Changing an antibody Fv against a MerR regulator

The target is a DNA-binding transcriptional MerR regulator from Actinomycetes, possibly one domain of it.

Target sequence: MSFYSPAQVSEETGFSIDTLRYYEKIGLLPDVGRTAGGRRRFSDDNLNLLRLLRCLRDTGMPIADMLRFVQLLRAGEERRRERLAVLREHDRRVSEQIARLREHQRLIRHKIDVYERAGCAPGS

Starting Fv, numbered sequentially along VH and along VL: VH: EVQLVQSGAEVKKPGSSVKVSCKASGYTLLLMTIHWVRQAPGQSLEWIGYIRSINGRADYNQKFKNRATLTVDNPTNTAYMELSSLRSEDTAFYYCVNSHNSTVYWGQGTLVTVSS VL: DIQLTQSPSTLSASVGDRVTITCRASESNSDDDDNYLTWFQQKPGKAPKLLMYATDSLGSGVPSRFSGSGSGTEFTLTISSLQPDDFATYYCQQRYKKQYSFGQGTKVEVK

Here is the predicted structure of the unmutated complex.
Amino acid sequence: MSFYSPAQVSEETGFSIDTLRYYEKIGLLPDVGRTAGGRRRFSDDNLNLLRLLRCLRDTGMPIADMLRFVQLLRAGEERRRERLAVLREHDRRVSEQIARLREHQRLIRHKIDVYERAGCAPGS
Amino acid sequence: EVQLVQSGAEVKKPGSSVKVSCKASGYTLLLMTIHWVRQAPGQSLEWIGYIRSINGRADYNQKFKNRATLTVDNPTNTAYMELSSLRSEDTAFYYCVNSHNSTVYWGQGTLVTVSS
Amino acid sequence: DIQLTQSPSTLSASVGDRVTITCRASESNSDDDDNYLTWFQQKPGKAPKLLMYATDSLGSGVPSRFSGSGSGTEFTLTISSLQPDDFATYYCQQRYKKQYSFGQGTKVEVK
Repeated sequence: MSFYSPAQVSEETGFSIDTLRYYEKIGLLPDVGRTAGGRRRFSDDNLNLLRLLRCLRDTGMPIADMLRFVQLLRAGEERRRERLAVLREHDRRVSEQIARLREHQRLIRHKIDVYERAGCAPGS
Repeated sequence: EVQLVQSGAEVKKPGSSVKVSCKASGYTLLLMTIHWVRQAPGQSLEWIGYIRSINGRADYNQKFKNRATLTVDNPTNTAYMELSSLRSEDTAFYYCVNSHNSTVYWGQGTLVTVSS
Repeated sequence: DIQLTQSPSTLSASVGDRVTITCRASESNSDDDDNYLTWFQQKPGKAPKLLMYATDSLGSGVPSRFSGSGSGTEFTLTISSLQPDDFATYYCQQRYKKQYSFGQGTKVEVK
């Protein structure tokens, strides 16, 4: 059972210290502890939530949706259907992004093929 | 205020398994990391592992990696620790533990006695 | 794995005494700049409770007669004036490379 400094959390989650402060300020990261001197001390629960927030952010979830999702998590099991709806919509958007990226990748692969044929050097 | 209430004492035979429950109240398990710690009578504390409820992933003390299984059941707000291939040296109090805000919450402990 | 060795293992003291407990780590957790050691207090038949966190920060509701210090591999817990409620066993605890270790405990008992 441990508590973590902002620097430790930043290293483990990849969020900057300024982002951690912002997430606390807007309610995305609730229940952050303080020392007697007022310095932030993060719990294991904080770190757990931040790892989830990393995934949602890196897959393009808007901050407003992330806030709603965290509020629904804090409300517990009775909001399970609402949490599922948020995740299903996000999954749909991620699937659309994957499809679009695959289309762009086909173009890149075509260009690689063209350059390999055009620049065909004997026995490189 | 978080409360962790564990299942009752158990008496087991060597070679069997035990599954201890830890029901959380006052906070959603969905946001919790649950550690499991044991203490043989008159001995020191020993960390078993933890589980992150949000993704169901657990990390273990290497000593227990092949015998301990940590799980969660989010609908019932309950975490579980299962220990298999029990031996007499597994006789101990087993605690679930959660760090939240600036404090640490402990379950009341579950005595598991392993005897032939 | 990091090993935490407490000294003494048992300490006899009277009410009003200054008590010092040492926790020594087999390796430094210097991968981070922070000196994070946790202290727990345990009374017979009860679960442990948080006493100190982050080496020198008091847990919630813990009296100011408790203090902690240390860095690297050496940490101390001090009770400035022992009270009857302070007869208990004290454990240090540290996280190192995602593993959690406890000291063997220090029992503070009536002289």

All structures and effects here are computed, and none is measured by experiment.

What does VL Tyr36Asp, in CDR-L1, do to the starting design?

Result: The change is predicted to be advantageous and gives the new running best. The tyrosine lies against the target's Phe3, Tyr4, Ser5, Gln8 and Arg41, whereas aspartate only grazes Ser2 and Phe3. Elsewhere, VL Arg95 loses its salt bridge to target Glu12, VH Arg52 gains a hydrogen bond to target Asn48, and VL Lys98 no longer sits near the like-charged target Arg51. The local contacts do not explain the gain; removing the ring may let the Fv settle differently.

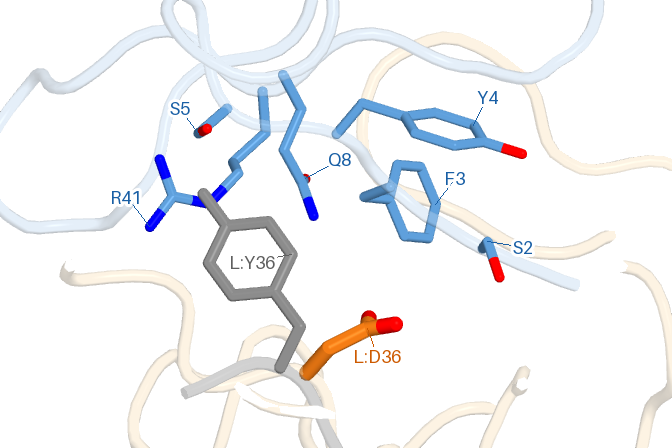
VL Tyr36Asp, with the old side chain gray, the new one orange, and target residues including Phe3, Tyr4 and Arg41 blue. Throughout, dashed lines are the polar contacts of just the one model drawn; the text counts only contacts that most of the models share.

How does CDR-H3 respond to VH Ser102Asp?

Result: Aspartate is predicted to be tolerated, with little effect, and is not kept. Serine hydrogen-bonds to the backbone of target Arg34, while aspartate merely brushes Phe3, Gly33 and Arg34. That bond may be dispensable, or offset by a new one from the VH Leu31 backbone to target Asn48.

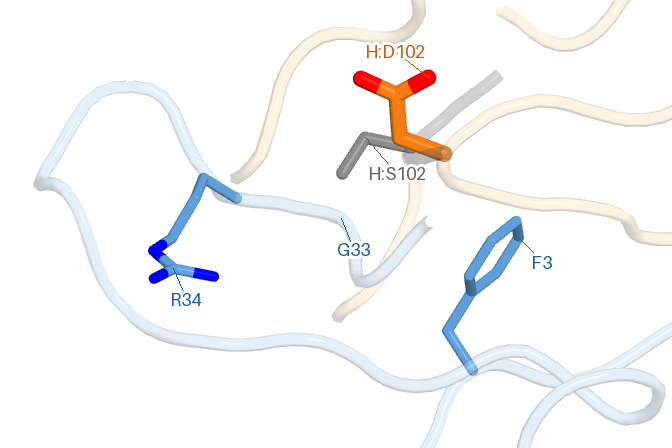
VH Ser102Asp with target Phe3, Gly33 and Arg34.

What happens when VH Leu30Arg is paired with VH Ser99Phe?

Result: The predicted effect is strongly negative, and both are dropped. In the running best, Leu30 touches target Gly76 and Ser99 rests on target Phe3. The variant cannot be placed reliably, so its contacts are unknown. A charge near hydrophobic target residues or a ring in a serine-sized space could be responsible.

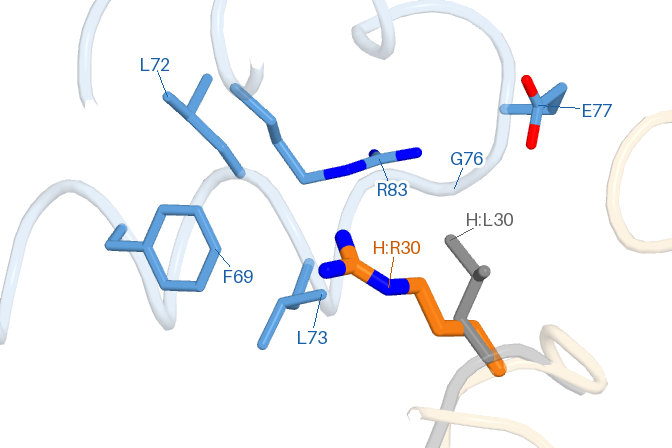
VH Leu30Arg, laid onto the earlier design's pose, with target residues including Phe69, Leu73 and Gly76.

And VH Leu31Lys together with VL Tyr53Thr?

Result: This pair is predicted to be severely damaging and is discarded. Leu31 contacts the target's Leu73 and Arg74. Tyr53, a framework residue, covers the target's Phe3, Thr35 and Arg41 and hydrogen-bonds to the Arg34 backbone. No dependable model of the variant complex emerges. Lysine may suit a leucine neighbour poorly, and threonine lacks the ring's reach, but their effects cannot be separated.

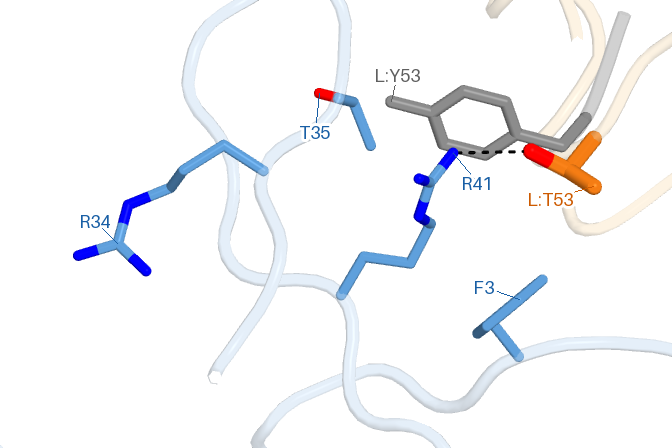
VL Tyr53Thr with target Phe3, Arg34, Thr35 and Arg41.

What comes of VH Thr28Met with VL Ala54Pro?

Result: The predicted effect is about neutral, so the running best stands. Threonine touches target Arg74, while the longer methionine meets Leu73 and Arg83. Alanine skims target Arg41, and proline leans on Thr35 instead. These look like exchanges of comparable contacts.

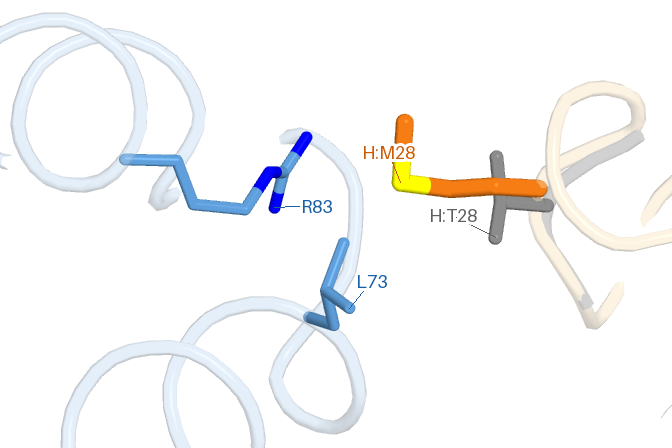
VH Thr28Met, with the old binder laid onto the new pose, beside target Leu73 and Arg83.

The next step combines VH Leu30Ile, VL Arg95Asn and VL Tyr100His. How does it fare?

Result: The combination is predicted to be damaging, and none of it is kept. Isoleucine gives up the leucine's contact with target Gly76. In CDR-L3, Arg95 lies along the target's Ser2 and Tyr4 and hydrogen-bonds to Tyr4, whereas asparagine touches and bonds to Ser2 alone. Tyr100 presses on target Met1, which histidine hardly reaches. Shorter side chains plausibly loosen the hold on the target's N-terminus, though no change is isolated.

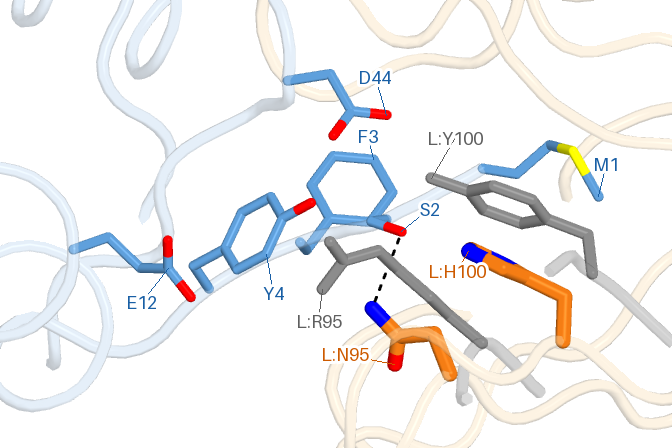
VL Arg95Asn and Tyr100His with target residues including Met1, Ser2 and Tyr4.

What follows from VH Thr33Lys plus VL Ala54Gln?

Result: The predicted effect is markedly negative, and the pair is set aside. Thr33 sits against target Asp44, bonds through its backbone to Asp45, and hydrogen-bonds to Asn48. The variant adopts a different pose, with lysine bonding to target Tyr4 and glutamine lying on Phe3 and Arg41, where alanine only skimmed Arg41. Lysine might seem a natural partner for the aspartates, but it may be too long for this spot. Glutamine could also contribute.

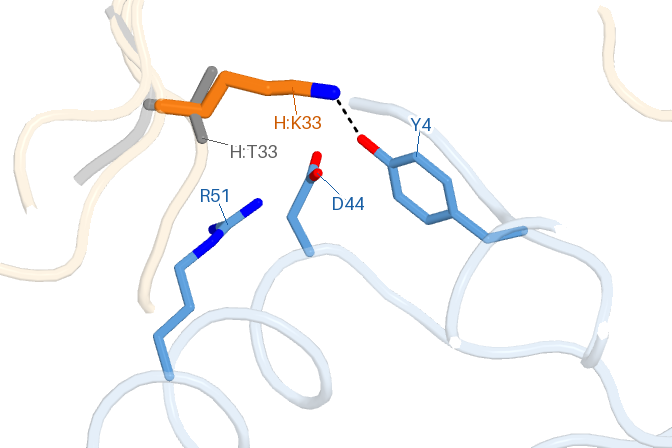
VH Thr33Lys, with the old binder laid onto the new pose, and target Tyr4, Asp44 and Arg51.

What if VL takes Asp32Lys, Ser57Asp and Gly59Lys at once?

Result: The trio is predicted to be advantageous, and all three enter the running best. Ser57, in CDR-L2, simply touches target Thr35. Aspartate keeps that contact, adds a hydrogen bond to it, and forms salt bridges with the target's Arg39 and Arg41. Position 32 has no lasting contact before or after, and Lys59 just reaches target Ala36, which glycine did not. Charge pairing by Asp57 is the likeliest explanation, although it is not tested alone.

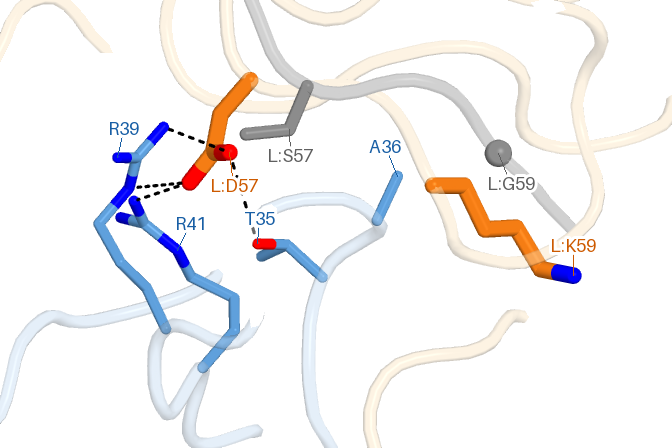
VL Ser57Asp and Gly59Lys with target Thr35, Ala36, Arg39 and Arg41.

Does VH Ser99Gly make a difference?

Result: Glycine is predicted to be tolerated, with no clear gain, so serine stays. Serine rests on target Phe3 and makes a backbone hydrogen bond to Ser43; glycine retains only faint contact with these and Asp45. The serine side chain apparently contributes little.

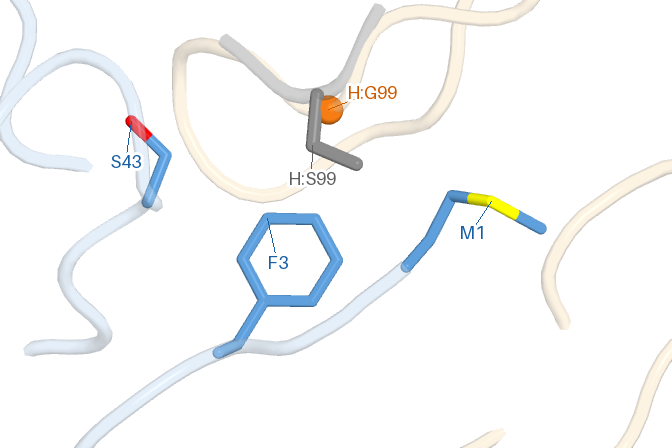
VH Ser99Gly with target Met1, Phe3 and Ser43.

How do VH Leu30Trp and VH Thr103Glu fare together?

Result: Their predicted effect is positive, and both are carried forward. Leu30 by now has no persistent target contact, whereas tryptophan nestles against the target's Leu52, Phe69 and Leu87. Nearby, VH Thr28 gains hydrogen bonds to target Arg83 and the Leu73 backbone. Position 103 only grazes target Phe3 as either residue. The gain probably comes from the large ring covering a hydrophobic patch, which would fit the earlier variants carrying arginine or the smaller isoleucine, though position 30 is never changed alone.

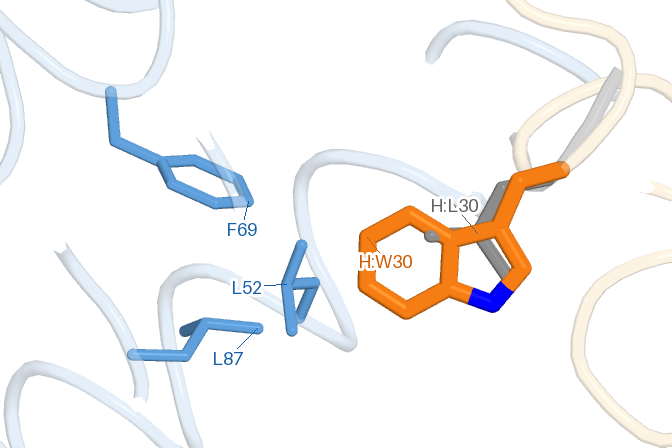
VH Leu30Trp with target Leu52, Phe69 and Leu87.

What does the charge reversal VL Asp34Lys do?

Result: It is predicted to make little difference and is not adopted. Neither side chain keeps in touch with the target, so the new charge presumably has no partner to attract or repel.

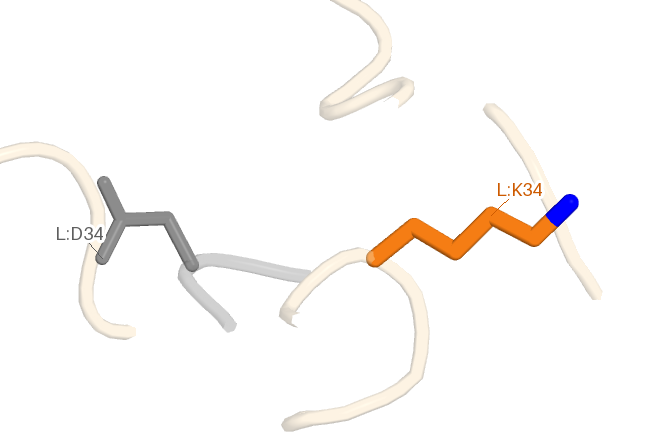
VL Asp34Lys, with the old binder laid onto the new pose and no target residue close enough to draw.

What about VH Ser99Gly again, now with VH Val104Leu and VL Leu37Ile?

Result: The set is predicted to be tolerated without improving on the running best, which stays. Glycine again weakens the contacts with target Phe3 and Ser43. Leu104 keeps the valine's contact with target Phe3 and extends to Met1, while position 37 remains out of contact. VH Trp106 also meets target Met1 as VL Phe102 leaves it, suggesting that the packing is mostly redistributed.

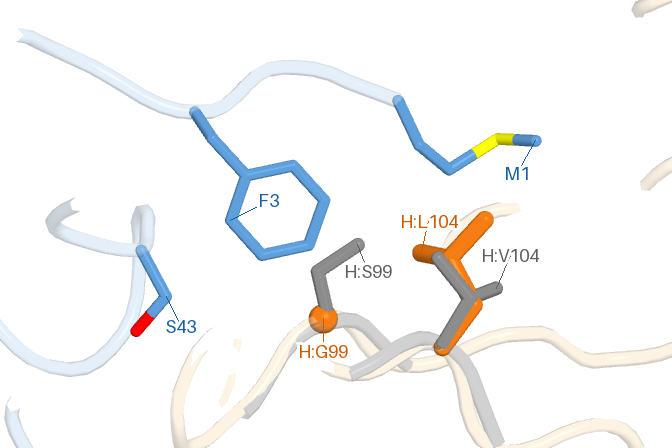
VH Ser99Gly and Val104Leu with target Met1, Phe3 and Ser43.

What is the effect of VH Ile54Phe, in CDR-H2?

Result: The prediction is essentially unchanged, and isoleucine remains. In the starting design Ile54 touches the target's Asn48, Leu49, Leu52 and Leu73, but in the running best it has no stable contact, and phenylalanine finds none either. Extra hydrophobic surface seems to add nothing unless it meets the target.

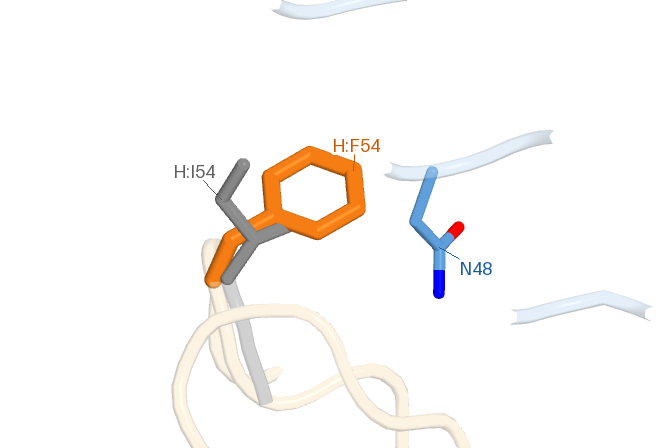
VH Ile54Phe with target Asn48.

And how does VH Ser102Gln turn out?

Result: Glutamine is predicted to be damaging and is rejected. Serine now hydrogen-bonds to the backbones of target Gly33 and Arg41. Glutamine still touches Gly33 but lies against Arg34 and bonds to its backbone instead. In CDR-H1, VH Thr28 loses its hydrogen bonds to target Leu73 and Arg83. Since the shorter aspartate was tolerated, albeit in an earlier design, glutamine's length may be nudging the Fv out of position.

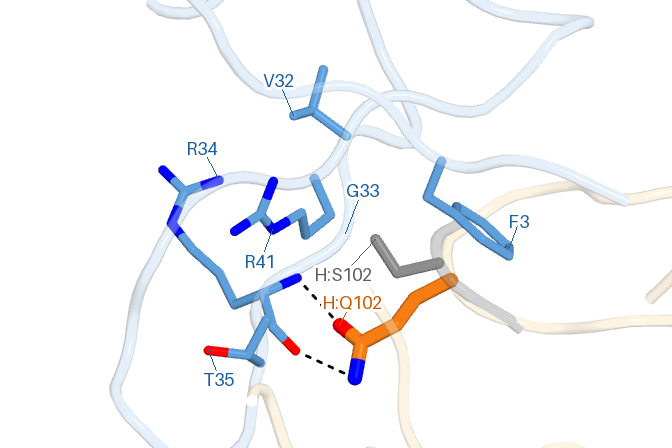
VH Ser102Gln with target residues including Gly33, Arg34 and Arg41.

The best design overall carries VH Leu30Trp and Thr103Glu, with VL Asp32Lys, Tyr36Asp, Ser57Asp and Gly59Lys. It is predicted to be far better than the start, and its interface is modelled with confidence.

Final sequence: VH: EVQLVQSGAEVKKPGSSVKVSCKASGYTLWLMTIHWVRQAPGQSLEWIGYIRSINGRADYNQKFKNRATLTVDNPTNTAYMELSSLRSEDTAFYYCVNSHNSEVYWGQGTLVTVSS VL: DIQLTQSPSTLSASVGDRVTITCRASESNSDKDDNDLTWFQQKPGKAPKLLMYATDDLKSGVPSRFSGSGSGTEFTLTISSLQPDDFATYYCQQRYKKQYSFGQGTKVEVK

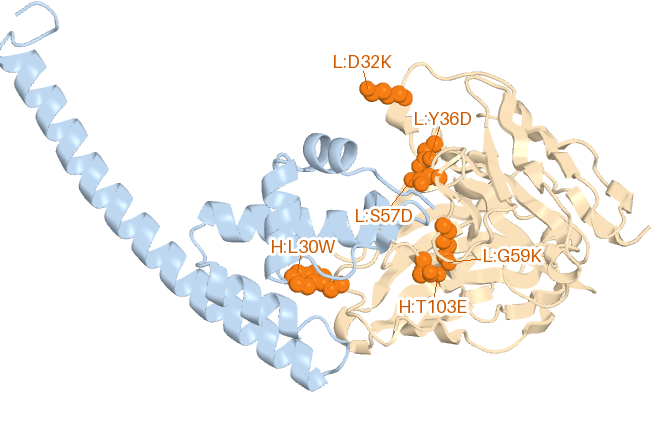
The whole final complex, with the target pale blue, the binder pale orange, and side chains that differ from the start as orange spheres.

What, then, does this target want from a binder? The predictions favor hydrophobic side chains in CDR-H1: a large aromatic at VH 30 for the target's Leu52, Phe69 and Leu87, and leucine at VH 31 for its Leu49, Leu52 and Leu73. They favor an acid at VL 57, facing target Thr35 and Arg41, and small polar residues at VH 33, beside target Asp44, Asp45 and Asn48, and at VH 102, beside the target backbone. Around the target's N-terminus they favor keeping VL Tyr53 on Phe3, VL Tyr100 on Met1, and the long VL Arg95 bonded to Ser2 and Tyr4.

The predictions also favor aspartate over tyrosine at VL 36, and serine over glutamine at VH 102. Less certainly, because these changes come in groups, they argue against positive charges at VH 30, 31 and 33, a bulky ring at VH 99, and shorter side chains at VL 53, 95 and 100.